# Mutations in a nanobody designed against an archaeal PRC-barrel domain-containing protein

Target, an archaeal PRC-barrel domain-containing protein (possibly a single domain): MTTIESKALLTRNVVSDRGTVIGKLVDLSLETRSGKITMLVVKPSNEVDVRLFKTNDFGEIYIPFNAVKAIKDVIIVNETGLPRA

Starting nanobody, numbered sequentially rather than by an antibody scheme: DVQLVESGGGLVQPGGSLRLSCAASGFVSNTLTLGWFRQAPGKEREFIGAIGLVSGKTYYAVSEKGRFTISRDNSKNTLYLQMNSLRPEDTAVYYCAAERVSNSGSGPTENYAYWGQGTLVTVSS

The predicted pose of the binder on its target:
Amino acid sequence: MTTIESKALLTRNVVSDRGTVIGKLVDLSLETRSGKITMLVVKPSNEVDVRLFKTNDFGEIYIPFNAVKAIKDVIIVNETGLPRA
Amino acid sequence: DVQLVESGGGLVQPGGSLRLSCAASGFVSNTLTLGWFRQAPGKEREFIGAIGLVSGKTYYAVSEKGRFTISRDNSKNTLYLQMNSLRPEDTAVYYCAAERVSNSGSGPTENYAYWGQGTLVTVSS
Repeated sequence: MTTIESKALLTRNVVSDRGTVIGKLVDLSLETRSGKITMLVVKPSNEVDVRLFKTNDFGEIYIPFNAVKAIKDVIIVNETGLPRA
Repeated sequence: DVQLVESGGGLVQPGGSLRLSCAASGFVSNTLTLGWFRQAPGKEREFIGAIGLVSGKTYYAVSEKGRFTISRDNSKNTLYLQMNSLRPEDTAVYYCAAERVSNSGSGPTENYAYWGQGTLVTVSS
């Protein structure tokens, strides 16, 4: 069950594989049957243009979990796998 | 695959308080938030606020003035809306809904794929 593990990721920084600081993880969505993470909700850094991403009405960006390259002290995402709005 | 059932509506006097409940059963893939909406007669559905299922982070509509509080009891899988200082213009059918992000359009209502049947709140003297 990954739900408890997924909560431990909240507040981690999200960075790209090219070193861009994307933002901080603020929430997740899960697939209900497997408990697998499907989407990250990220409060973007000041240097990210949020119009390039899908967002909620509160300025938080969505990043699909399939863009995640590694999870360590930070969450590393592939820039080539990031969604475009 | 998810069922949402609201309860706790009824008649209340102006200035009064009421707590609505939403019992959630089943699960929806890619569910991000549970939210509260309302619809007064002849008006469009209005977003009140939502709570993140994993984070517990609450979101409120910009127009919300702090009279309503959203909370969740994870052990009972129940969403709550605490409404204080009620006014006649709060008269509406109140709905809970589940947000699904993977096929999102624009705006909160378009992201919400599953809806309860609603509970009527009437505020009158």

All structures and outcomes here are computed, not measured, and real binding may differ.

Trial 1. Mutating Gly52 to Lys and Ser55 to Arg in the binder's CDR2 gives a large predicted loss against the starting design, the initial baseline. Ser55 originally hydrogen-bonds to target Asp27 through both backbone and side chain, while Gly52 grazes the same residue. The variant has no reliable pose. Although positive charges might complement aspartate, these long side chains may not fit.

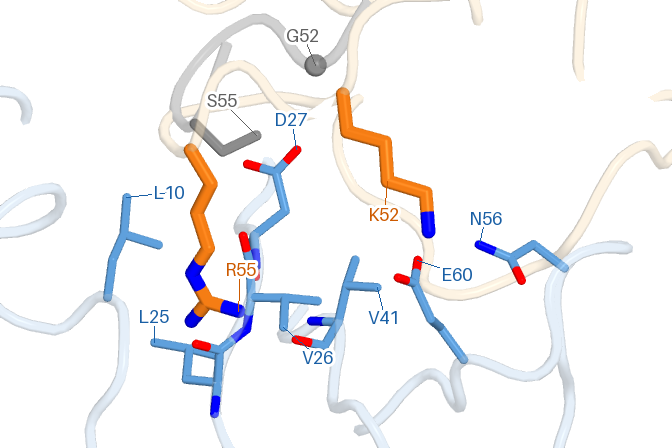
Gly52 to Lys and Ser55 to Arg overlaid on the baseline pose, with old side chains gray, new ones orange, and target residues, including Asp27 and Glu60, blue. These views use one predicted model apiece and draw its polar contacts as dashes; only those that persist from model to model count as bonds in the text.

Trial 2. Together, Thr31 to Ile (CDR1), Lys57 to Arg (CDR2) and Asn111 to Arg (CDR3) score about level with the baseline and are not kept. Ile31 makes a backbone hydrogen bond with target Leu30 and touches target Thr32. Arg57 preserves the salt bridge to target Glu60 and reaches target Val26, while Arg111 pairs with target Asp57. Losses elsewhere, including the hydrogen bond from binder Tyr59 to target Glu60, may offset these additions.

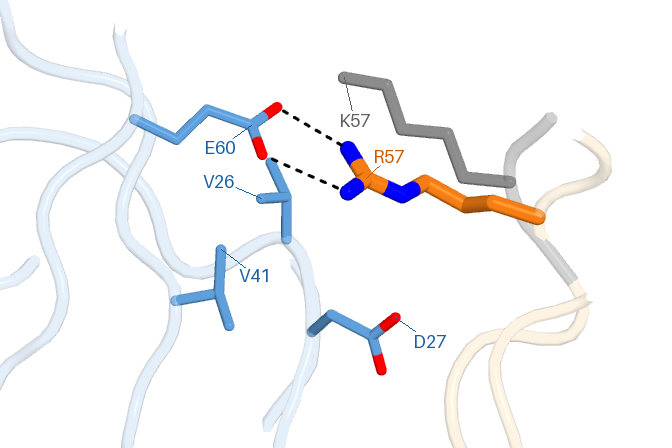
Lys57 to Arg beside target Val26, Asp27 and Glu60.

Trial 3. A variant with Phe27 to Tyr and Asn30 to His in CDR1, plus Gly107 to Ala in CDR3, is predicted to bind worse. In the baseline, Phe27 rests on target Thr32, Asn30 hydrogen-bonds to target Leu30 and Thr38, and Gly107 skims target Asp57. The variant cannot be placed with confidence, and the responsible mutation is unclear.

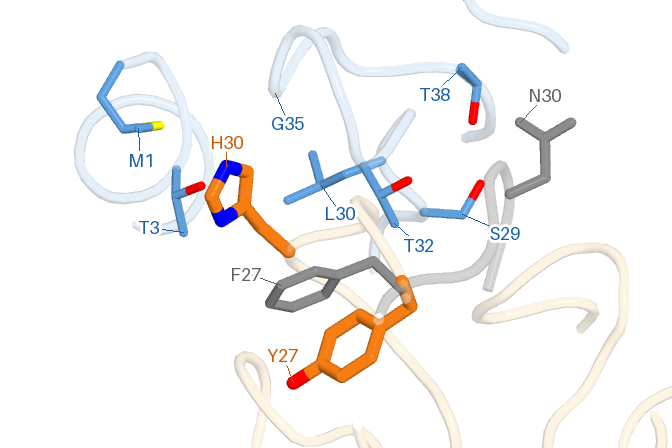
Phe27 to Tyr and Asn30 to His overlaid near target Leu30, Thr32 and Thr38.

Trial 4. Combining Phe27 to Ile, Ser55 to Tyr and Ser104 to Trp, one in each CDR, is predicted to diminish binding sharply. Ser55 normally bonds to target Asp27, and the Ser104 backbone to target Lys54. Large aromatic rings could crowd either site, but no dependable structure supports that inference.

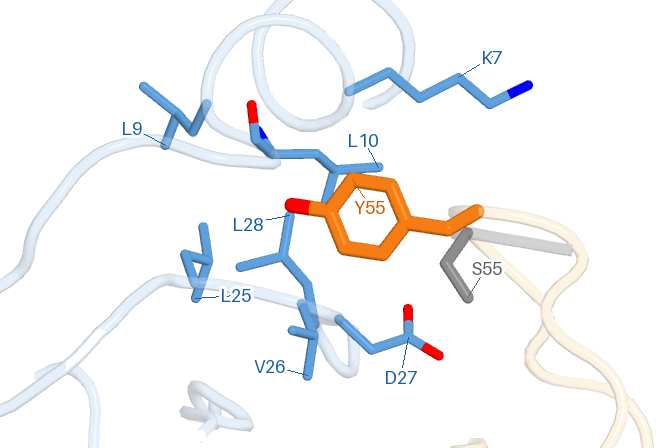
Ser55 to Tyr overlaid near target Leu10, Val26 and Asp27.

Trial 5. On its own, Phe27 to Arg in CDR1 scores below the baseline. A flexible, charged side chain replaces the ring lying against target Thr32, and the binding mode becomes uncertain. Repulsion from neighboring target Arg33 is one possible cause.

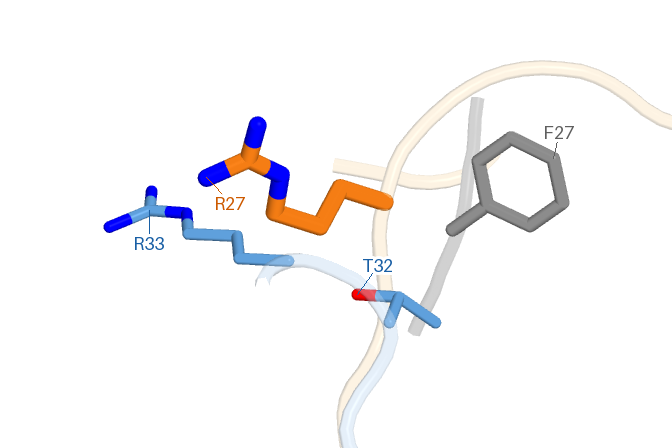
Phe27 to Arg overlaid near target Thr32 and Arg33.

Trial 6. Ser29 to Lys, also in CDR1, is predicted to be damaging. Serine sits against target Glu31, so lysine could in principle form a salt bridge, yet no convincing complex emerges. Compactness may matter more here than complementary charge.

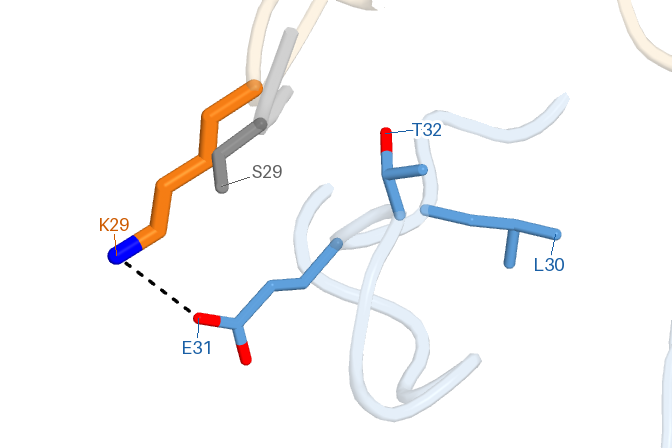
Ser29 to Lys with target Leu30, Glu31 and Thr32.

Trial 7. Asn30 to Thr in CDR1 is predicted to be tolerated, but brings no gain and is not adopted. Asparagine bonds to the target's Leu30 backbone and to Thr38, whereas threonine only brushes target Ser29 and Leu30. The contacts do not explain the unchanged outcome, which suggests that these bonds are dispensable.

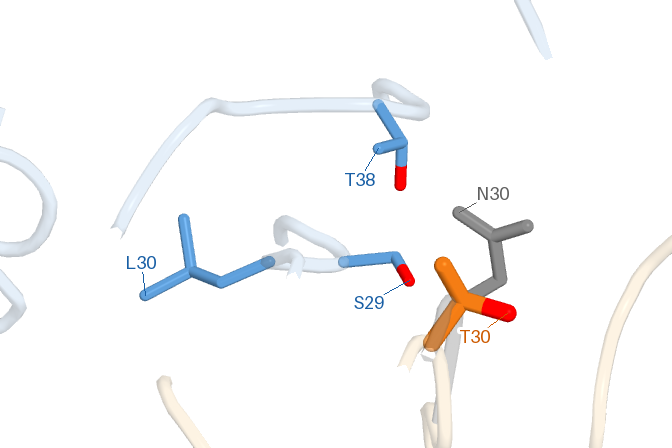
Asn30 to Thr with target Ser29, Leu30 and Thr38.

Trial 8. With Val54 to Met in CDR2 and Glu110 to Ser in CDR3, the nanobody is predicted to bind better and becomes the baseline. Methionine keeps valine's contacts with target Leu28 and Leu30 on a strand and extends to the target's helical Thr3 and Lys7. Ser110 meets target Tyr62, where glutamate had no stable partner. Both the longer hydrophobic reach and the smaller, neutral side chain may help.

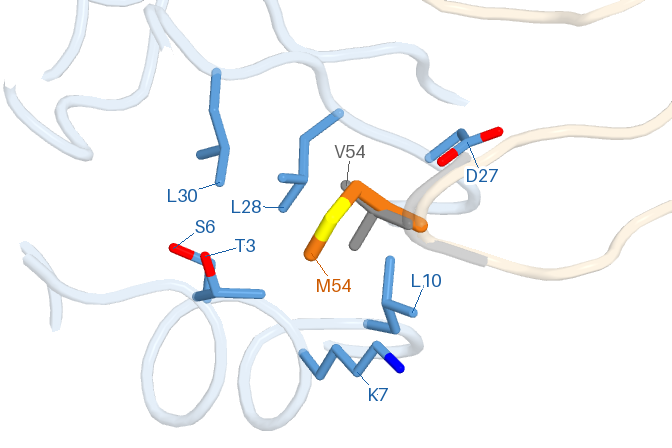
Val54 to Met among target Thr3, Lys7, Leu28 and Leu30.

Trial 9. The single CDR2 mutation Tyr59 to His scores far below the new baseline. Tyrosine lies against target Phe58 and Glu60 and hydrogen-bonds to the latter. The histidine variant has no trustworthy pose, plausibly because its smaller ring cannot supply both the aromatic surface and the hydroxyl's reach.

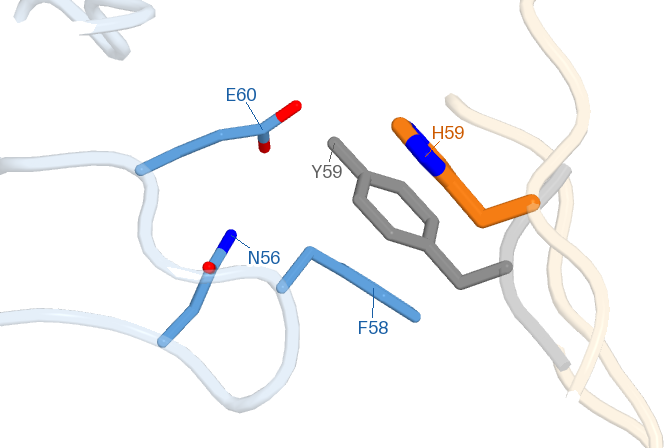
Tyr59 to His beside target Asn56, Phe58 and Glu60.

Trial 10. Asn103 to Pro in CDR3 yields a predicted gain and is carried forward. Asparagine touches only target Pro64, while proline also engages target Thr38 and Met39. Hydrogen bonds appear from binder Ser29 to target Glu31 and from binder Ser110 to target Tyr62. The nonpolar ring probably suits this largely hydrophobic patch and may steady the loop.

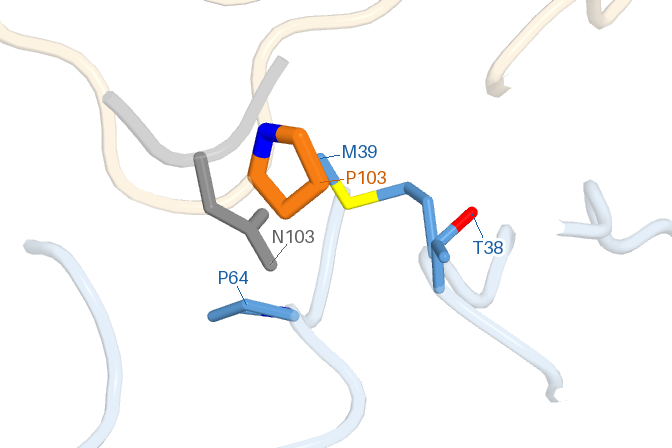
Asn103 to Pro against target Thr38, Met39 and Pro64.

Trial 11. Pro103 to Asn together with Thr109 to Ser, both in CDR3, is predicted to bind much worse. Position 103 trades its packing for a backbone hydrogen bond to target Lys54. Target Tyr62 loses both its contact with binder position 109 and its hydrogen bond to binder Ser110. The drop seems larger than proline's earlier gain, suggesting that removing threonine's methyl group also contributes.

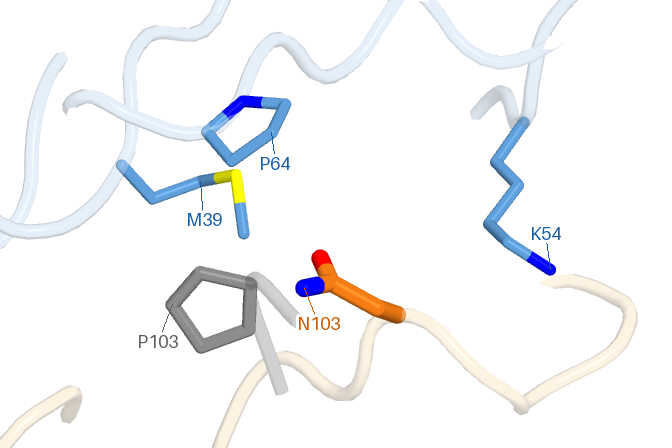
Pro103 to Asn near target Met39, Lys54 and Pro64, with the baseline overlaid on the new pose.

Trial 12. Phe27 to Val and Leu32 to Ile in CDR1, with Thr109 to Val in CDR3, leave predicted binding about unchanged, so the baseline stands. Ile32 retains leucine's contacts with target Leu28, Ser29 and Val41. Val109 keeps target Tyr62 and adds target Met39 and Lys54. However, Val27 scarcely reaches target Thr32, and binder Ser29 releases target Glu31, so the effects may cancel.

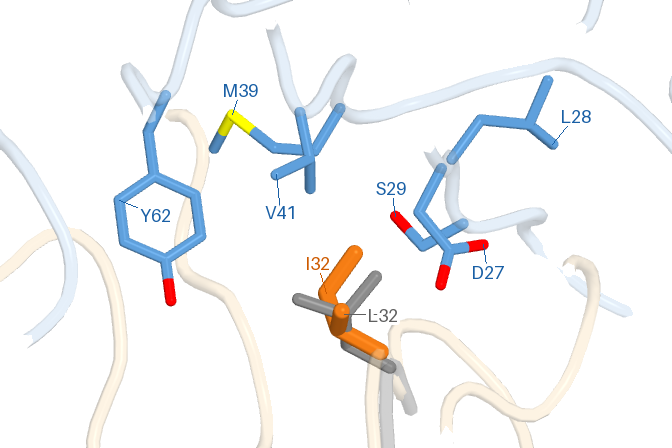
Leu32 to Ile among target Leu28, Ser29 and Val41.

Trial 13. Pairing Met54 to Val in CDR2 with Gly107 to Pro in CDR3 produces a predicted loss. Valine holds target Lys7 and Leu28 but gives up target Thr3 and Leu30, while Pro107 makes only a glancing contact with target Thr55. Binder Thr109 and Ser110 also lose interactions with target Tyr62. This fits a preference for methionine's length, without isolating it.

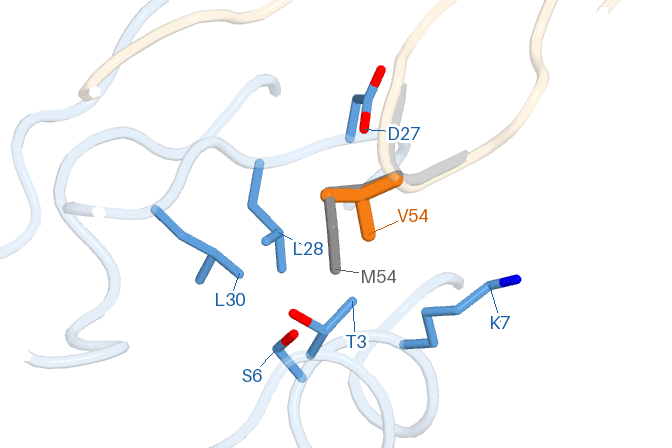
Met54 to Val among target Thr3, Lys7, Leu28 and Leu30.

Trial 14. Phe27 to Ser, Gly52 to Asn and Val101 to Phe, spanning the three CDRs, are jointly predicted to be highly damaging. The mutations remove the ring on target Thr32, add a side chain near target Asp27 and enlarge the residue facing target Met39. Lost packing or crowding could be responsible, but the variant's placement is too uncertain to tell.

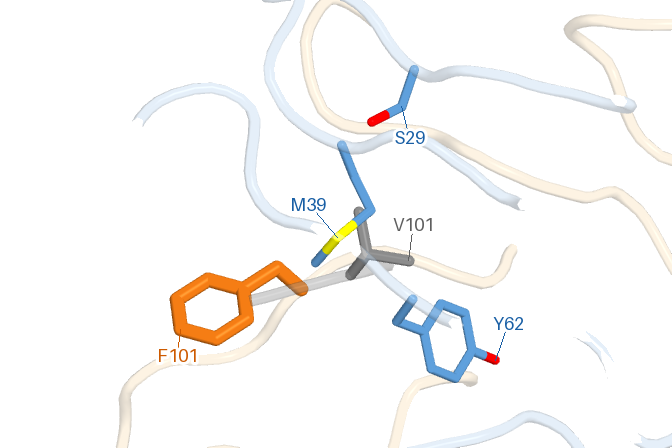
Val101 to Phe overlaid near target Ser29, Met39 and Tyr62.

Trial 15. Thr31 to Ile in CDR1, with Ser106 to Tyr and Gly107 to Pro in CDR3, is predicted to boost binding, and all three enter the baseline. Neither CDR3 position previously had a lasting contact. Tyr106 now hydrogen-bonds to the backbone of target Leu82 and Arg84 and lies on target Pro83, while Pro107 meets target Lys54. Binder Pro108 settles onto target Met39 and Tyr62. Ile31, like threonine, only grazes target Ser29. The added contacts apparently outweigh losing the binder's Lys57 salt bridge and Thr109 packing, although no mutation can be credited individually.

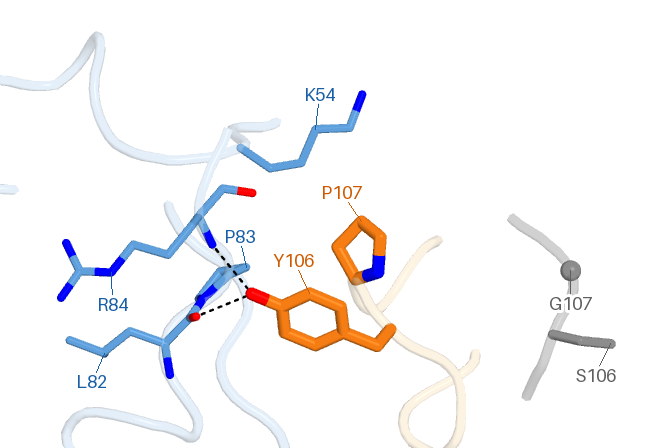
Ser106 to Tyr and Gly107 to Pro near target Lys54, Leu82, Pro83 and Arg84, with the earlier binder overlaid on the new pose.

Trial 16. Ser55 to Val in CDR2 plus Pro108 to Ile in CDR3 causes a large predicted loss. The binder adopts a different pose. Val55 lacks serine's bonds to target Asp27 and instead touches target Leu25, Val26 and Leu28. Position 108 moves from target Met39, Tyr62 and Pro64 to target Phe65, Val68 and Ile71. Losing the hydroxyl, the proline's rigidity or both may destabilize the original arrangement.

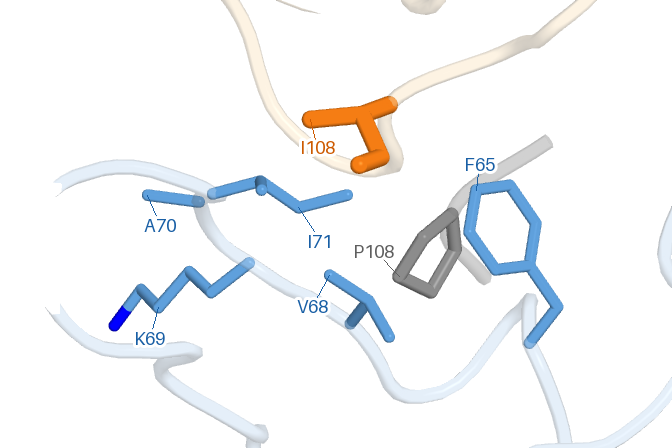
Pro108 to Ile near target Phe65, Val68 and Ile71, with the baseline overlaid on the new pose.

Trial 17. A variant carrying Asn30 to Leu and Leu32 to Tyr in CDR1 and Val101 to Ile in CDR3 scores far below the baseline. Before mutation, Asn30 bonds to target Leu30 and Thr38, and Val101 touches target Met39. Leu32 nestles among target Asp27, Leu28, Val41 and Tyr62, where tyrosine may be too bulky. With three changes and no reliable pose, this remains tentative.

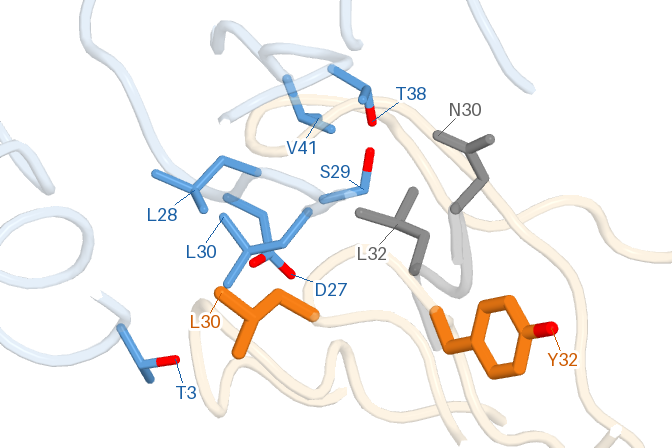
Asn30 to Leu and Leu32 to Tyr overlaid near target Leu28, Leu30, Thr38 and Val41.

The best design comes from trial 15 and is predicted to bind far better than the start, with a confidently modelled interface. It carries Thr31 to Ile, Val54 to Met, Asn103 to Pro, Ser106 to Tyr, Gly107 to Pro and Glu110 to Ser.

Final sequence: DVQLVESGGGLVQPGGSLRLSCAASGFVSNILTLGWFRQAPGKEREFIGAIGLMSGKTYYAVSEKGRFTISRDNSKNTLYLQMNSLRPEDTAVYYCAAERVSPSGYPPTSNYAYWGQGTLVTVSS

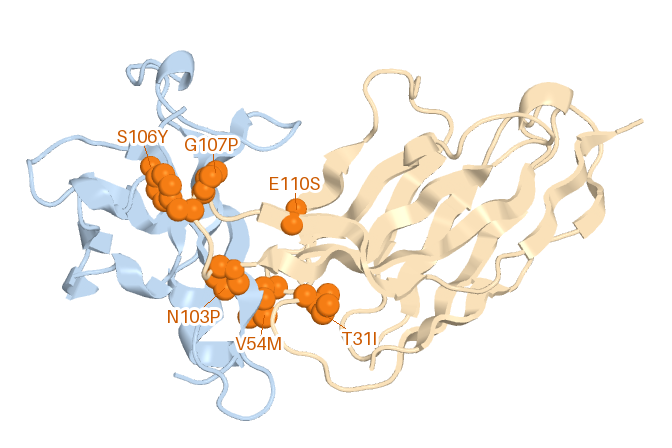
The final complex, with the target pale blue, the binder pale orange and side chains that differ from the start as orange spheres.

Against this target, the predictions favor aliphatic binder side chains along the strand from target Asp27 to Leu30: leucine or isoleucine at position 32, and methionine at 54 to reach the nearby helix. They also favor a small hydrogen-bonding serine at 55 for target Asp27, and tyrosine at 59 for target Phe58 and Glu60.

In CDR3, the preferred arrangement covers target Thr38, Met39, Tyr62 and Pro64 with compact nonpolar residues (Val101, Pro103 and Pro108). Ser110 bonds to target Tyr62, Pro107 rests on target Lys54, and Tyr106 reaches the target's C-terminal loop.

Single mutations argue against arginine at binder position 27, lysine at 29 and histidine at 59. Combined mutations caution, less decisively, against enlarging positions 32, 52, 55 and 101 or replacing Pro108. Overall, close fit appears more advantageous than adding positive charge opposite the target's acidic residues.